# A nanobody against a Kyrpidia NUDIX hydrolase

The surface we are looking at belongs to a NUDIX hydrolase from Kyrpidia. The nanobody covered a patch where strands, loops and a helix met, with hydrophobic side chains in the middle and charged ones around the edge.

Here is the target: MRHSVLVFICALEPLRVLLLKRTAERGGWWQPVTGHVESGERPEEAAGRETREETGWMPDRLIRTPWTAQFEHLGQTYRHTVWIACCPRPFVPHLSSEHTDSRWVDPGRAEKMLFWPDNRELLFRVTDWLERQRRMDGGIT

And here is the starting nanobody: QVQLVESGGGLVQAEGSLRLSCLVSGDYLSVFLMGWYRQAPGKQREFVARIEILGSIKYADSVRGRFTISKDNSKKTLYLQMGSLQPEDTAVYYCRLNGFNSYWGQGTQVTVSS

Structure prediction before any mutation:
Amino acid sequence: MRHSVLVFICALEPLRVLLLKRTAERGGWWQPVTGHVESGERPEEAAGRETREETGWMPDRLIRTPWTAQFEHLGQTYRHTVWIACCPRPFVPHLSSEHTDSRWVDPGRAEKMLFWPDNRELLFRVTDWLERQRRMDGGIT
Amino acid sequence: QVQLVESGGGLVQAEGSLRLSCLVSGDYLSVFLMGWYRQAPGKQREFVARIEILGSIKYADSVRGRFTISKDNSKKTLYLQMGSLQPEDTAVYYCRLNGFNSYWGQGTQVTVSS
Repeated sequence: MRHSVLVFICALEPLRVLLLKRTAERGGWWQPVTGHVESGERPEEAAGRETREETGWMPDRLIRTPWTAQFEHLGQTYRHTVWIACCPRPFVPHLSSEHTDSRWVDPGRAEKMLFWPDNRELLFRVTDWLERQRRMDGGIT
Repeated sequence: QVQLVESGGGLVQAEGSLRLSCLVSGDYLSVFLMGWYRQAPGKQREFVARIEILGSIKYADSVRGRFTISKDNSKKTLYLQMGSLQPEDTAVYYCRLNGFNSYWGQGTQVTVSS
């Protein structure tokens, strides 16, 4: 079992999601921050490290979600843990060599831009949940 | 799983002060809306204060300027500093943590005598 993290970076005012475009050599698709958990590294550490490496931004807080995704590739099972990193407003990321572009987009556009269906489903869960929290400001029913 | 233990309640005279604590055990990273609610005898539970996702703080109008909410992430503890207490503040105070699940403490009694 190989472990990786998937980090959805969300600006909250208004709700926007940061997507990164892979280099053409690596497929050229739009994705959230993702990367492997290193030996001896906790998933929360990997989530912070990958976010810093791919965007130049150090989130003040990572939110652990209850969601995971599993894939099998070449006889190896991979498990993604899903994280949310929040900021008040979009910022200009400092991209690594793995990505050629970045965009802050609303949830509907993000769903259309994401290449992998599993990422679209996870995006929907993340943004739906964040919208619920914003609407429930101060009150829980 | 997340568990909450409130402490710091008690009997205090009007104009007095109390500090409530809420110790969080379990998956602290899965919770991010942290707050206090209270319920007086015969009344509905009401909002007192909370710390929002980005760290901004909200207070009920009835406590603004008298109560201060804070947290210490290293101790996994949420606090409510209550000052200028009045008999109307008498209630059971509940710690609430909200994330993908919602968690309530068992409550701690605050009684303010005249």

All structures and effects on binding were computed rather than measured, so take them as informed guesses. Numbering runs sequentially along each chain, without an antibody scheme. Each variant was built from the current lead and compared with it.

## The CDR1 and CDR2 face

We begin with I53Q and K58M in the binder's CDR2. What followed was a large predicted impairment of binding. I53 had rested against target L12, C86 and Q133, while K58 only grazed target D137. The variant could not be placed reliably. A polar amide may have suited that greasy patch poorly, but the substitutions were not separated.

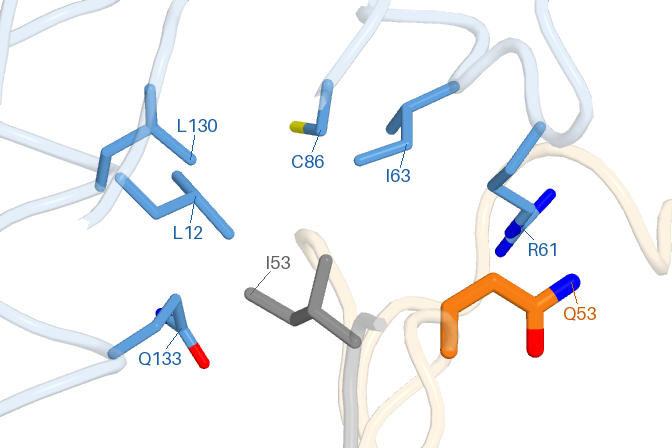
I53Q near target L12, C86 and Q133, with the old side chain gray, the new one orange and target residues blue. Throughout, dashed lines are the polar contacts of just the one model drawn; the discussion ignores those that don't recur across predictions.

With F32I in CDR1 and G99S in CDR3, predicted binding appeared unaffected. Isoleucine kept the phenylalanine's contacts with target I63, W129 and Q133, suggesting that a ring was dispensable. Serine, like glycine, only brushed target W129. Neither substitution was kept.

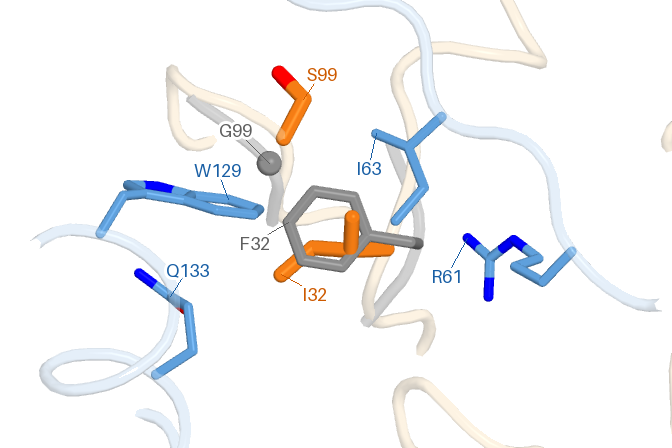
F32I and G99S with target I63, W129 and Q133.

As far as modelled binding went, F32Y was neutral. Tyrosine lay against the same target residues and added a hydrogen bond to Q133, perhaps merely replacing one with water. The starting design remained the current lead.

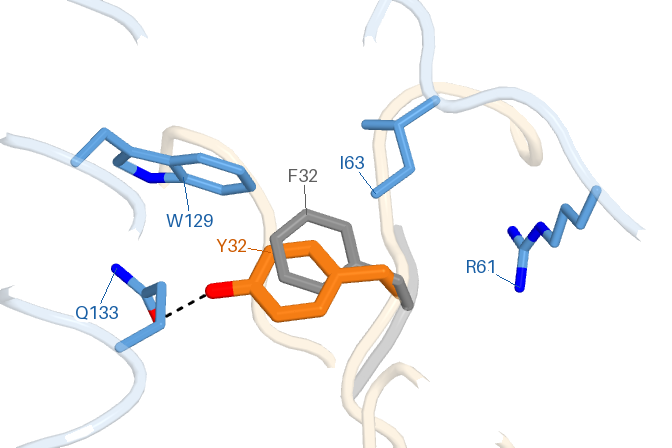
F32Y beside target I63, W129 and Q133.

L54S with G99S raised a flag for a large predicted affinity loss. In CDR2, L54 had nestled against target L12, C86, C87 and P88, whereas binder G99 had hardly touched anything. No dependable bound structure emerged. Lost leucine packing seemed the likelier cause, since G99S had been tolerated in another pairing.

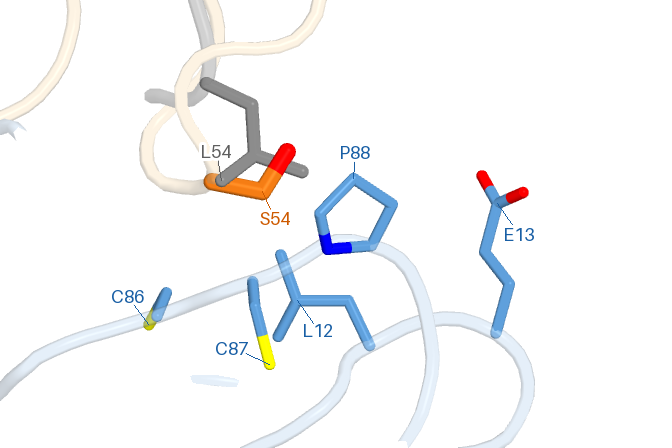
L54S with target L12, C86, C87 and P88.

For predicted binding, L29V with F32I was harmful. In CDR1, L29 had contacted target E44, R64 and W83, with a backbone hydrogen bond to R64, and F32 had covered target I63 and W129. The new arrangement was uncertain. Given the earlier tolerance of F32I, the shorter valine may have been responsible.

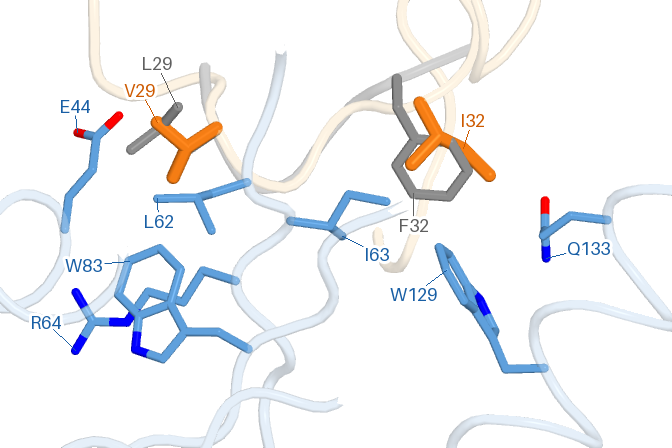
L29V and F32I with target E44, I63, R64, W83 and W129.

## The patches around target W67 and C86

Next the binder received L29Y and F100Y, and the computed result was impairment. In CDR3, F100 had lain against target T65, P66, W67 and W129, while binder L29 had sat by target R64. Either tyrosine might have crowded its site, but without a trustworthy complex we cannot say which.

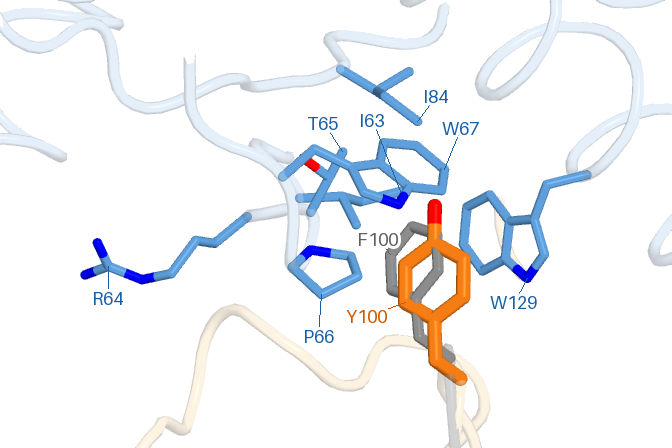
F100Y among target T65, P66, W67 and W129.

In the presence of L54N alone, predicted binding appeared diminished, and the binder's position became uncertain. Asparagine is close to leucine in size but polar, so the patch around target L12 and C86 probably preferred a hydrophobic partner.

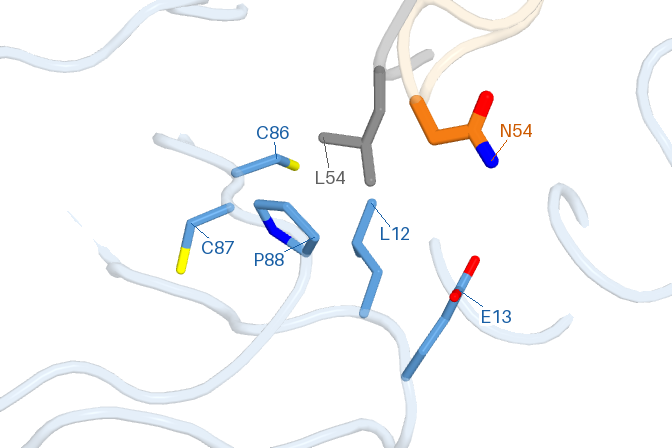
L54N facing target L12, C86, C87 and P88.

As for F100G, it was strongly detrimental to modelled binding. Glycine removed the whole side chain that had met target P66, W67 and W129, and no reliable docking remained. That ring looked like an anchor.

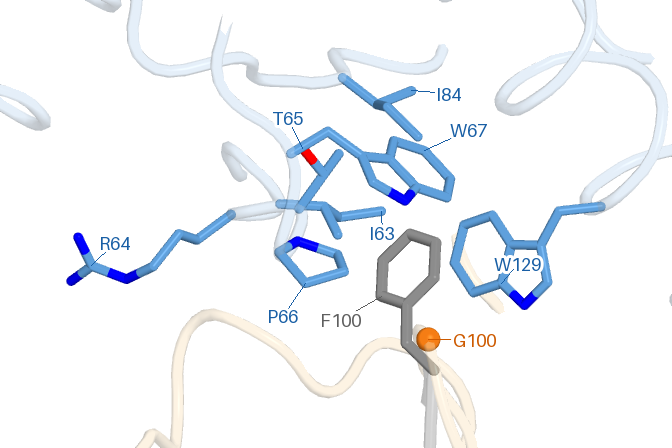
F100G with target T65, P66, W67 and W129.

The flag on F100R was a large expected loss of affinity, again without a convincing complex. Arginine offered bulk, but presumably its charge was costly among the largely nonpolar neighbors of the old ring.

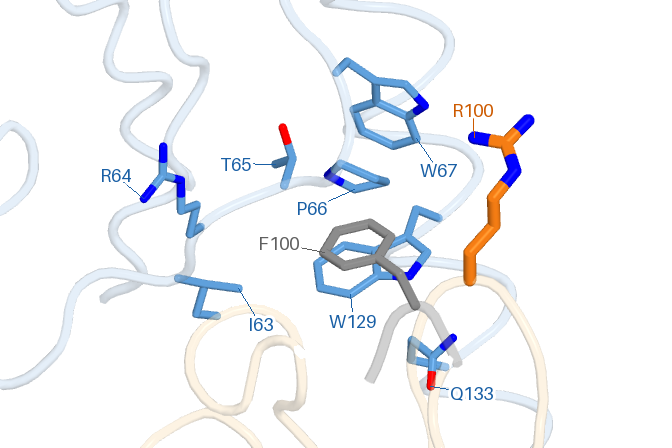
F100R near target P66, W67, W129 and Q133.

## The target's helix and R61

For predicted binding, L33P in CDR1 was beneficial. Leucine had only skimmed target Q133; proline settled against target W129, and the binder shifted. Binder I53 now reached W129 too, and binder N98 and G99 made backbone hydrogen bonds to it. In exchange, binder D27 lost its salt bridge to target R64, and binder L29 lost its backbone bond to R64 and its contact with target W83. Proline restricts the backbone, which may have favored this seating against the helix. This variant became the current lead.

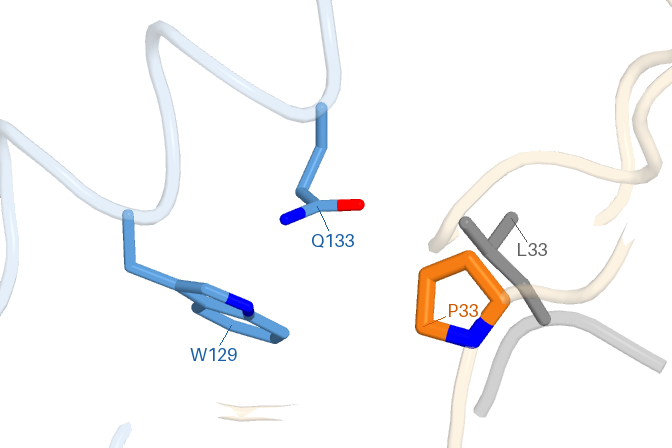
L33P with target W129 and Q133.

The binder was then changed by S30A and G55D, and predicted binding was enhanced. In CDR1, S30 had scarcely reached target R61, whereas A30 made a backbone hydrogen bond to it. In CDR2, G55 had lacked a steady partner, whereas D55 formed a salt bridge with the same arginine. Binder N98 lost its bond to target W129, and binder K71 brought a positive charge near R61. Engaging the arginine plausibly outweighed those costs, though neither substitution was tested alone. Both were carried forward.

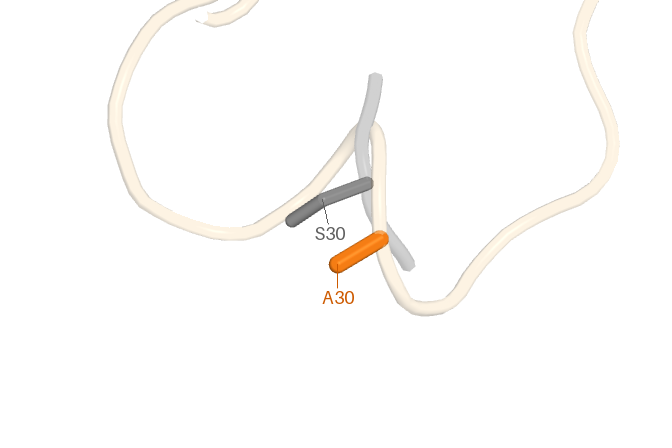
S30A, with no target residue close enough to be drawn.

## CDR3, CDR2 and the target's tail

With S102G in CDR3, modelled binding appeared unchanged. Serine had lightly touched target G139 and I140, and glycine made no lasting contact. Binder K58 gained a salt bridge to target D137, while binder R96 lost its hydrogen bond to the G139 backbone, possibly an even trade. The current lead stayed.

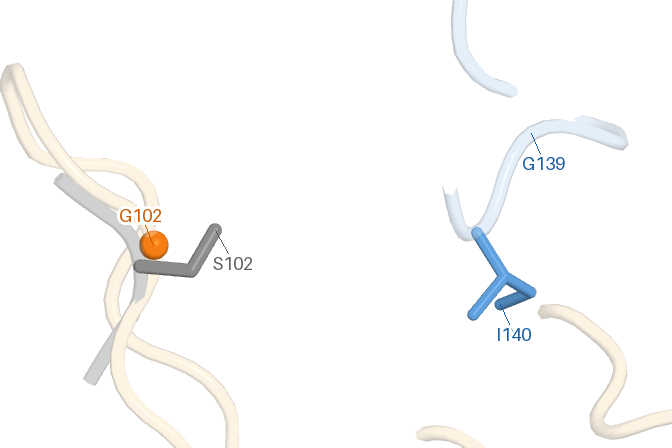
S102G beside target G139 and I140.

As far as predicted binding went, I53T was detrimental. Threonine still met target L12 and C86 and gained a backbone hydrogen bond to target R61, but it gave up packing against target W129 and Q133. The larger isoleucine apparently bridged to the helix better.

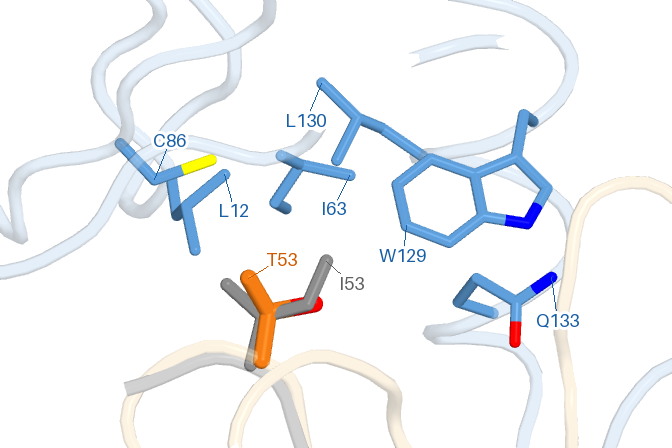
I53T with target L12, C86, W129 and Q133.

F100I was flagged for a large computed drop in affinity. In the current lead, the ring also reached target I63 and I84. Isoleucine lost those contacts while keeping target T65, P66, W67 and W129, and binder R96 lost its bond to target G139. Hydrophobicity without the ring's shape and reach seemed insufficient.

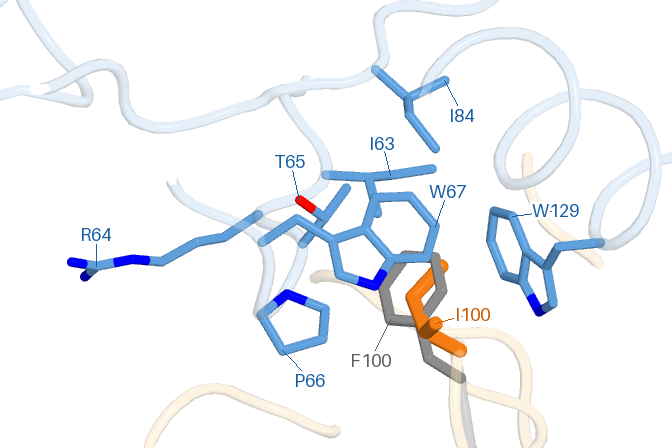
F100I among target I63, P66, W67, I84 and W129.

For modelled binding, G99D was inconsequential, and it was set aside. Aspartate preserved the backbone hydrogen bond to target W129, an interaction needing no particular side chain, while the bond from binder R96 to target G139 disappeared.

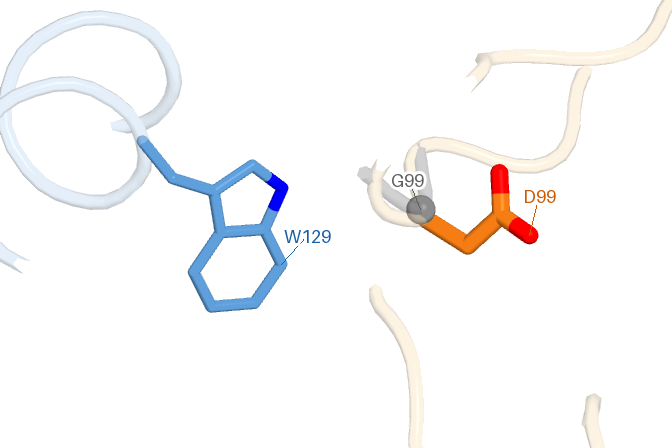
G99D next to target W129.

The binder next took L54N and R96E, and severe predicted impairment followed. L54 had covered the patch around target C86. In CDR3, R96 had bonded to the backbone of target G138 and G139 and leaned on I140. No credible complex was obtained. L54N had already hurt an earlier lead; the charge reversal may have added to that, but was never isolated.

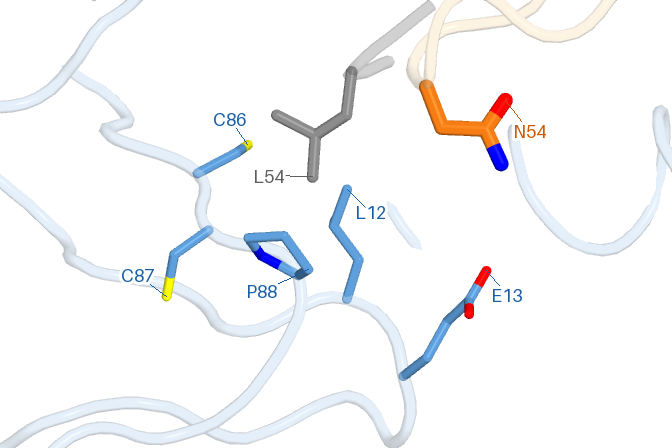
L54N near target L12, C86, C87 and P88.

In the presence of G99D and S102G together, predicted binding appeared enhanced, and both were kept. D99 retained the backbone bond to target W129, G102 gave up serine's faint touch on the tail, and binder R96 lost its bond to target G139. Each substitution had been neutral alone, and the contacts did not explain their joint benefit.

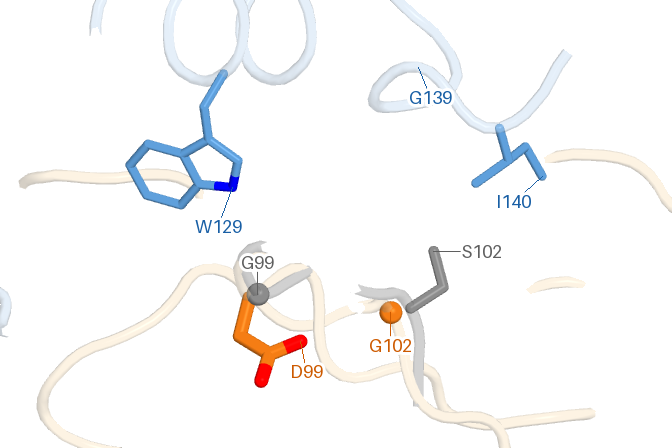
G99D and S102G with target W129, G139 and I140.

## The whole interface

The best design carried S30A, L33P, G55D, G99D and S102G, and was predicted to bind far better than the start.

Its sequence was: QVQLVESGGGLVQAEGSLRLSCLVSGDYLAVFPMGWYRQAPGKQREFVARIEILDSIKYADSVRGRFTISKDNSKKTLYLQMGSLQPEDTAVYYCRLNDFNGYWGQGTQVTVSS

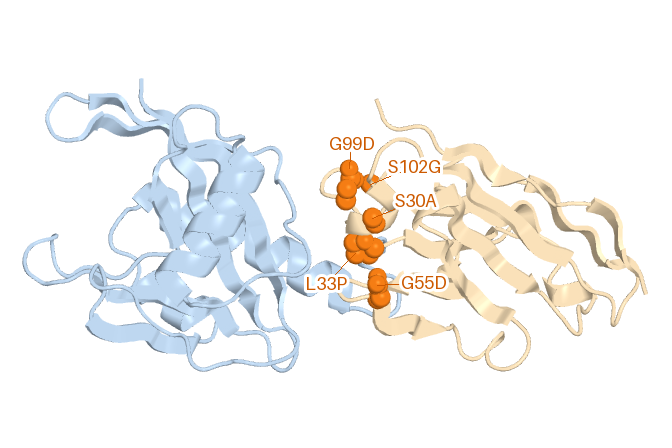
The final complex, with the target pale blue, the binder pale orange and side chains differing from the start as orange spheres.

So what did this target want? The predictions favored a hydrophobic center: phenylalanine at binder position 100, reaching target I63, W67, I84 and W129, with isoleucine at 53 and leucine at 54 over target L12 and C86. Around it, they favored proline at binder 33 against the helix, alanine at 30 together with aspartate at 55 beside target R61, and aspartate at 99 paired with glycine at 102.

Binder position 32 accepted isoleucine or tyrosine in the starting design, while both paired changes involving 29 fared worse. Above all, the predictions argued against smaller or polar side chains at binder 53 and 54, and against trading the ring at 100 for something tiny, charged or aliphatic.